# Nanobody variants against a bacterial VRR-NUC domain-containing protein

Target, a bacterial VRR-NUC domain-containing protein: MNLGEYQHCVCRKMGNTQAHCLGEYTLGEQGKQVRLTPKTGERGVAIVLDGCVLRDNQPKCDGLFLWQGNQRHAAVLVELKGAGDIPHAFEQLAYVKRHRAEYRQLVACLEEEARGRVEEKAVVVTNGLLPKPEQERLENHHGIRVMAVIHCEASSPIPEIRDYL

Starting nanobody, numbered sequentially along its chain: QVQLVESGGGMVQPGGSLRLSCAASGFTFRYSFMSWVRRAPGKGPEWVSTILSSGRYKDYADSVKGRFTISRDNAKNTLYLQMNSLKPEDTALYYCAKESPNSPYEYDYWGQGTQVTVSS

All structures and binding effects described here are computed predictions, not laboratory measurements.

## CDR3 and CDR2 near target Arg98 and Glu91

Problem: The binder's Pro104, in CDR3, rests against target Arg98 and His99. What does P104A do to the starting design?

Solution: The modelled interface improves, and this candidate becomes the running best. Ala104 touches the same two residues, while binder Phe33 and Ser53 lose contact with target His142. The contacts do not explain the gain, though removing the proline ring may let the loop settle more comfortably.

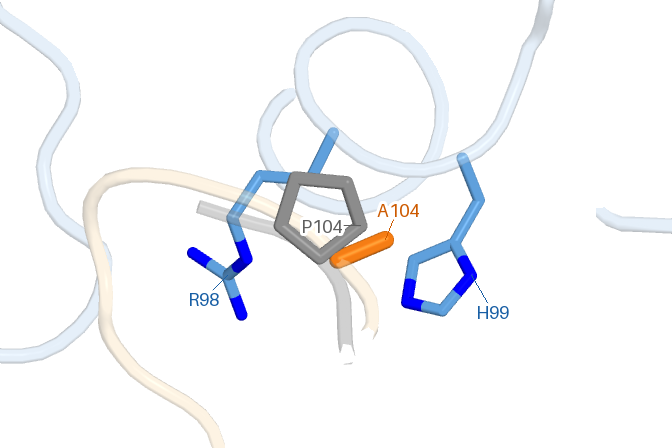
P104A beside target Arg98 and His99, with the old side chain gray, the new one orange and target residues blue. These views use one predicted model apiece and draw its polar contacts as dashes; the discussion ignores those that don't recur across predictions.

Problem: In CDR2, binder Ser53 hydrogen-bonds to target Glu91 through both backbone and side chain. How does S53V fare?

Solution: The modelled interface deteriorates sharply, and the swap is dropped. No reliable placement of the nanobody emerges. Valine lacks the hydroxyl, and its greasy branch probably sits poorly beside a carboxylate.

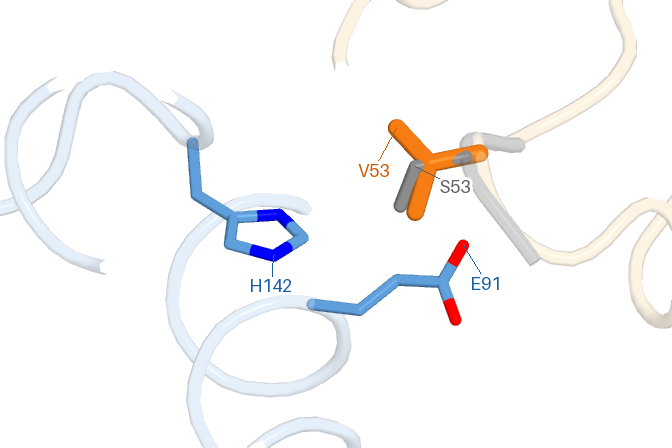
S53V with target Glu91 and His142.

Problem: Binder Pro101, in CDR3, leans on target His142 and makes a backbone hydrogen bond to target Arg98. What follows from P101E?

Solution: A large deterioration of the modelled interface follows, so proline stays. The predicted complex is too uncertain to assign contacts. Although glutamate could in principle pair with arginine, the loop may depend on proline's rigidity here.

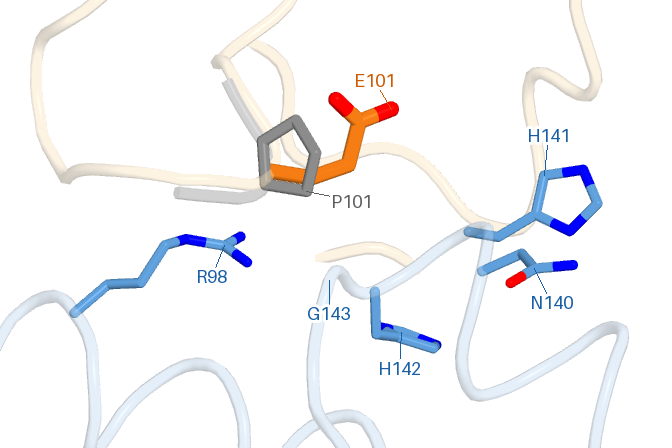
P101E among target Arg98, Asn140, His141, His142 and Gly143.

## CDR2 near target His88

Problem: The binder's Arg56 forms a salt bridge with target Asp85, and both touches and hydrogen-bonds to target His88. What happens with R56G?

Solution: The modelled interface improves greatly, making P104A+R56G the running best. Gly56 has no lasting contact with the target. Binder Tyr57 exchanges its contacts with target His88 for packing against Gln58 and Tyr95, and binder Thr28 now hydrogen-bonds to target His141 through its backbone instead of its side chain. Removing the bulky arginine plausibly frees Tyr57 to find a better seat.

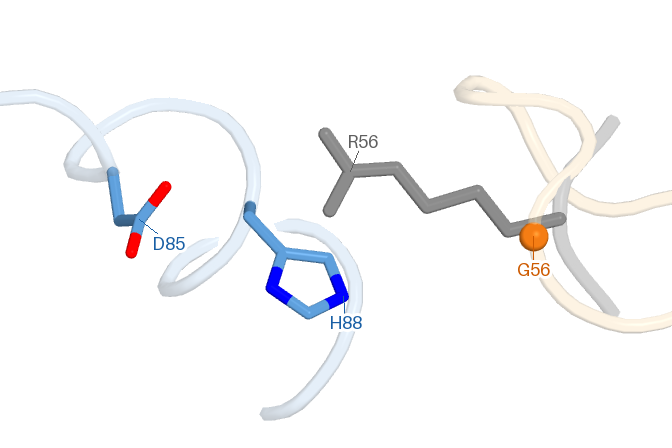
R56G with target Asp85 and His88.

Problem: Binder Gly56 has no regular partner on the target. How does G56S compare?

Solution: The modelled interface is essentially unchanged, and the running best keeps glycine. Ser56 adds a hydrogen bond to target Glu91 without a clear benefit, suggesting that small size matters more here than an extra polar contact.

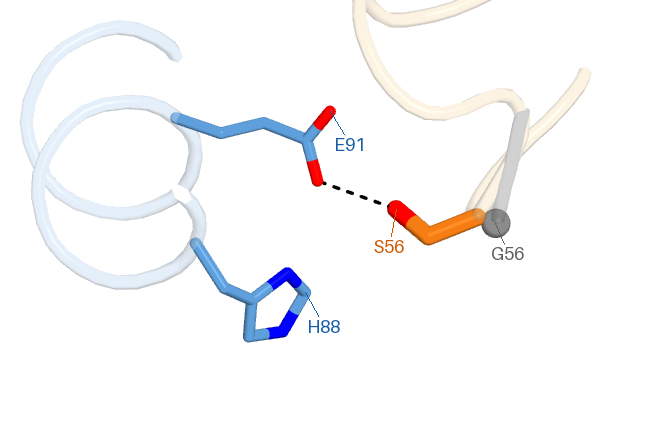
G56S near target His88 and Glu91.

## CDR1 and CDR3 around target Arg98

Problem: In CDR1, binder Phe33 lies across target Glu91, Tyr95 and Arg98. What is the effect of F33T?

Solution: The modelled interface deteriorates severely, and phenylalanine is retained. The candidate cannot be positioned on the target with confidence. Threonine is probably too small to replace a ring that spans successive turns of a helix.

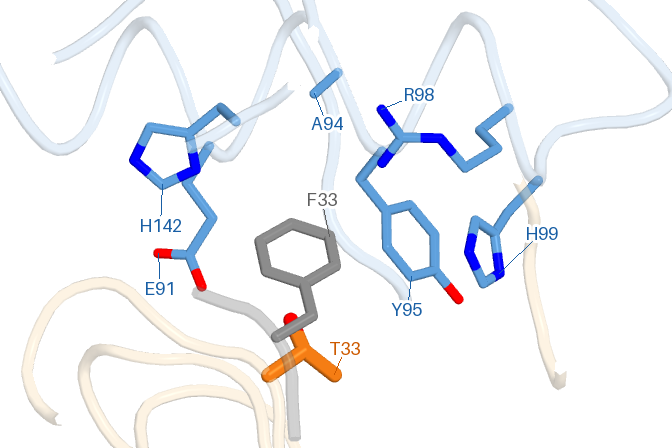
F33T facing target Glu91, Ala94, Tyr95, Arg98, His99 and His142.

Problem: Binder Ser100, in CDR3, only grazes target Arg98. What does S100N bring?

Solution: It brings a steep deterioration of the modelled interface and is set aside. Asn100 still just brushes Arg98, and binder Thr28 returns to a side-chain hydrogen bond with target His141. These small differences leave the size of the loss unexplained.

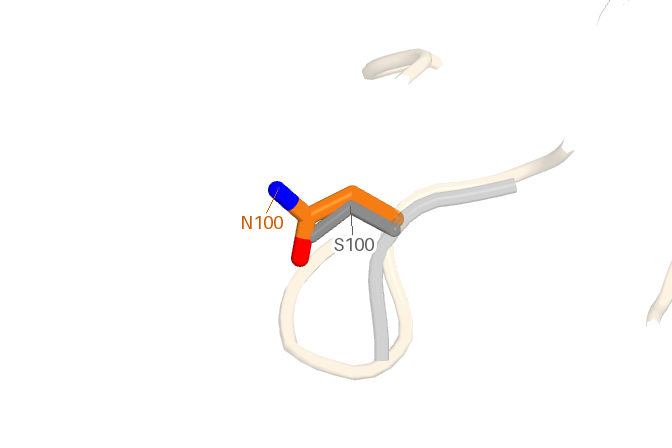
S100N, with no target residue close enough to be drawn.

## CDR1 and CDR2 on the target's helices and Pro59 loop

Problem: Binder Tyr31, in CDR1, hydrogen-bonds to target Glu134 and nestles against Glu134, Arg137, Leu138 and His141. Where does Y31H lead?

Solution: The modelled interface deteriorates, leaving the running best in place. His31 touches only target Leu138 and His141, and binder Thr28 loses its backbone bond to His141. The smaller ring apparently cannot reach Glu134 as the tyrosine hydroxyl does.

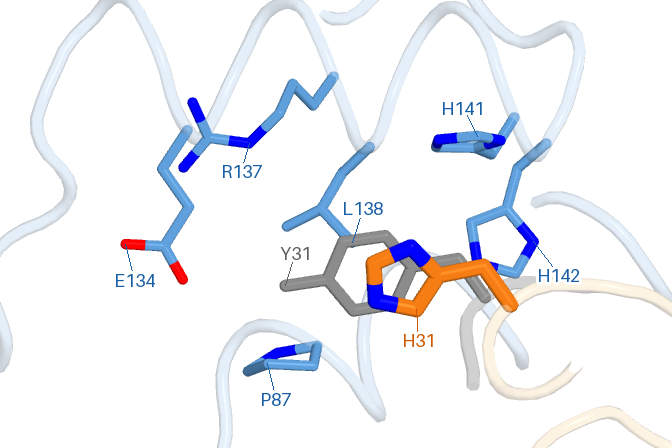
Y31H with target Glu134, Arg137, Leu138 and His141.

Problem: Y31N puts an amide in place of the same binder tyrosine, which spans the target helix from Glu134 to His141. How does this candidate do?

Solution: With asparagine the modelled interface deteriorates, and the swap is not kept. Asn31 contacts only target His141, whose hydrogen bond with binder Thr28 moves to the threonine side chain. Reduced coverage of the helix is the likely cost.

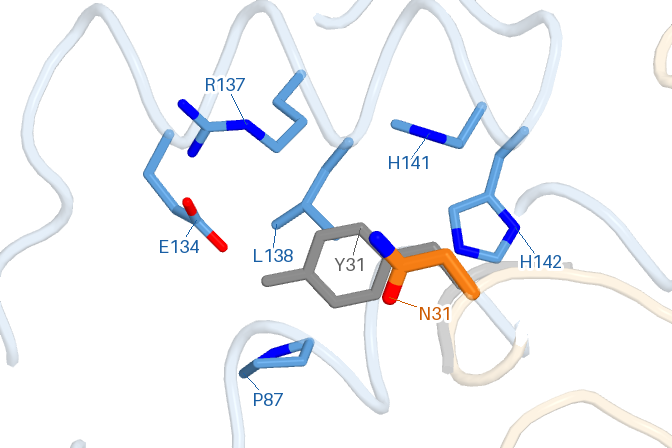
Y31N beside target Glu134, Arg137, Leu138 and His141.

Problem: In CDR2, binder Tyr57 sits against target Gln58, Pro59 and Tyr95. What comes of Y57T?

Solution: The modelled interface deteriorates, so tyrosine remains. Thr57 reaches only target Pro59, and binder Arg30 comes close to the similarly charged target Arg137. The aromatic ring seems necessary to bridge the target's loop and helix.

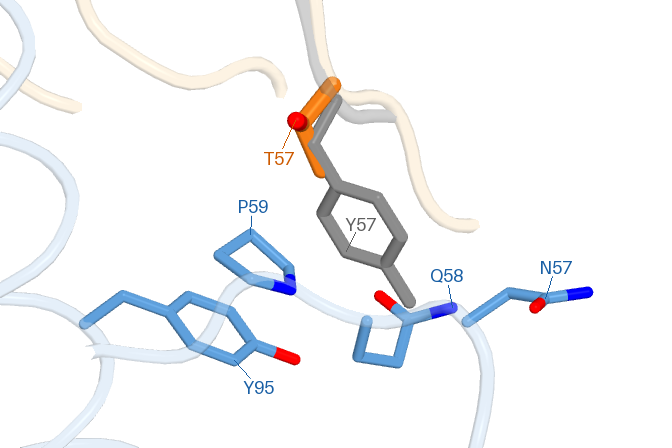
Y57T with target Asn57, Gln58, Pro59 and Tyr95.

Problem: Binder Tyr31 offers its hydroxyl to target Glu134 while also contacting Arg137, Leu138 and His141. What does Y31S, with a hydroxyl on a shorter side chain, do?

Solution: The result is a deterioration of the modelled interface, and Tyr31 is kept. Ser31 touches target His141 alone, and binder Thr28 again bonds to that histidine by side chain instead of backbone. A hydroxyl presumably helps here only with a ring to supply reach and packing.

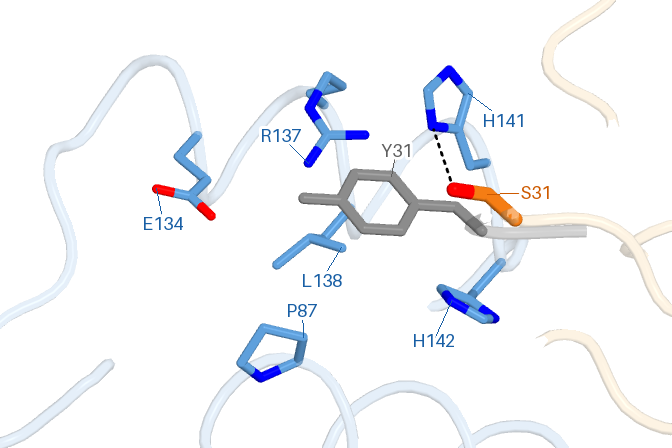
Y31S near target Glu134, Arg137, Leu138 and His141.

Problem: Y57V places a branched hydrophobic residue where binder Tyr57 meets target Gln58, Pro59 and Tyr95. How does the interface respond?

Solution: The modelled interface deteriorates markedly, and the candidate is discarded. Val57 retains only target Pro59, while binder Thr28 switches to its side-chain bond with target His141. Like threonine, valine probably lacks the reach, although the contacts do not show why its loss is larger.

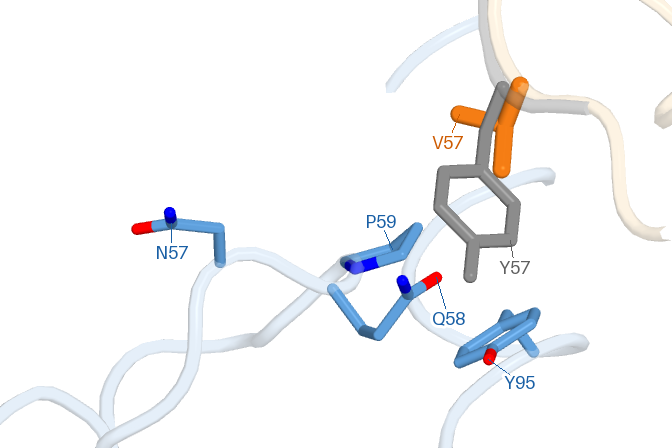
Y57V beside target Asn57, Gln58, Pro59 and Tyr95.

Problem: Binder Ser54, in CDR2, holds target Glu91 with backbone and side-chain hydrogen bonds. What is the outcome of S54R?

Solution: This swap makes the modelled interface deteriorate heavily and is not carried forward. Arg54 keeps the backbone bond, presses on target His88 and Glu91, and forms a salt bridge with Asp85, but the hydroxyl bond is gone. Binder Tyr31 also loses target Arg137, and binder Thr28 trades its backbone bond to target His141 for a side-chain one. The new contacts apparently cannot make up for a snugly fitting serine.

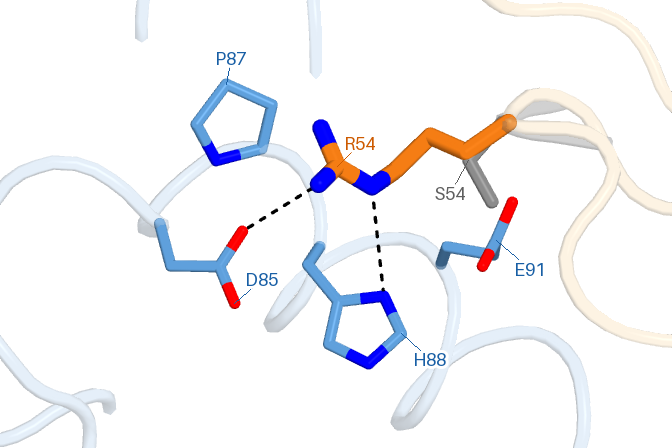
S54R among target Asp85, Pro87, His88 and Glu91.

## CDR3 beside target Arg98 and His99

Problem: The binder's Ser103 makes only glancing contact with target Arg98. What happens with S103K?

Solution: The modelled interface improves, and the running best becomes P104A+R56G+S103K. Lys103 likewise hardly meets Arg98, so direct contacts offer no explanation. An effect on loop shape or overall charge is possible.

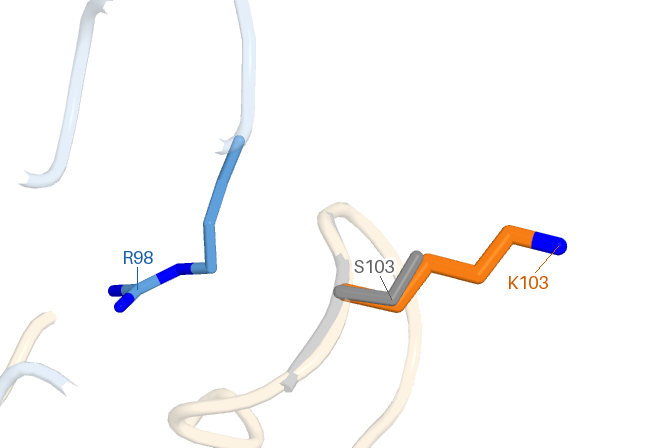
S103K with target Arg98.

Problem: Binder Glu99 forms a salt bridge with target Arg98, and both hydrogen-bonds to and rests on target His99. How does E99D, with the same charge on a shorter side chain, fare?

Solution: The modelled interface deteriorates, and glutamate stays. Asp99 scarcely reaches target Arg98, with which binder Pro101 and Ala104 also lose their contacts. Binder Thr28 slips off target Arg137, while Pro101 gains contact with target His142. The charge probably needs glutamate's extra methylene to reach its partners.

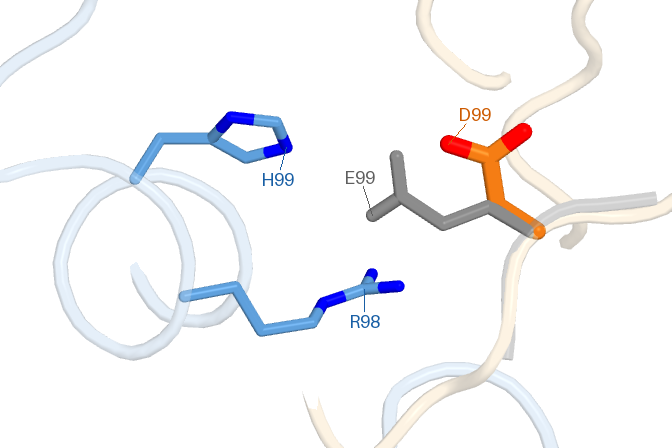
E99D beside target Arg98 and His99.

## The whole interface

The best design overall is P104A+R56G+S103K. Its modelled interface is greatly improved over the start and is predicted with confidence.

Its sequence: QVQLVESGGGMVQPGGSLRLSCAASGFTFRYSFMSWVRRAPGKGPEWVSTILSSGGYKDYADSVKGRFTISRDNAKNTLYLQMNSLKPEDTALYYCAKESPNKAYEYDYWGQGTQVTVSS

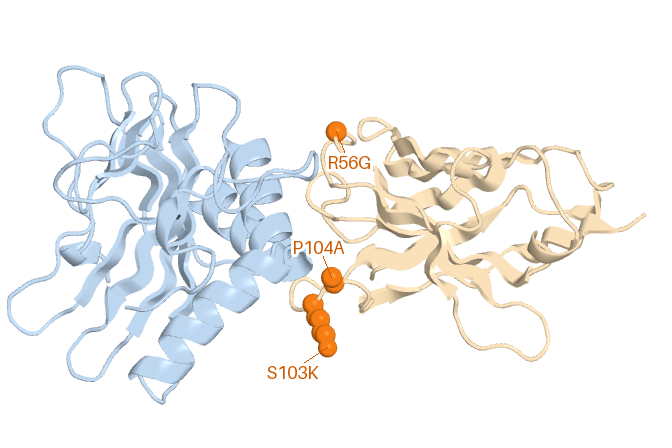
The whole final complex, with the target pale blue, the binder pale orange and the side chains that differ from the start as orange spheres.

The predictions favor three aromatic anchors on the binder: Tyr31 along the target helix from Glu134 to His141, Phe33 across the helix from Glu91 to Arg98, and Tyr57 between the target's Pro59 loop and Tyr95. For polar contacts, they favor small hydroxyl-bearing serines at binder positions 53 and 54 to hold target Glu91, and a full-length glutamate at 99 to reach target Arg98 and His99.

Around these anchors, the preferred binder residues are glycine or serine at 56, serine at 100, proline at 101, alanine at 104 and lysine at 103. The predictions argue against shrinking the aromatic residues, shortening Glu99 or enlarging the serines at 53, 54 and 100. They also disfavor arginine at 54 or 56, even though either can form a salt bridge with target Asp85.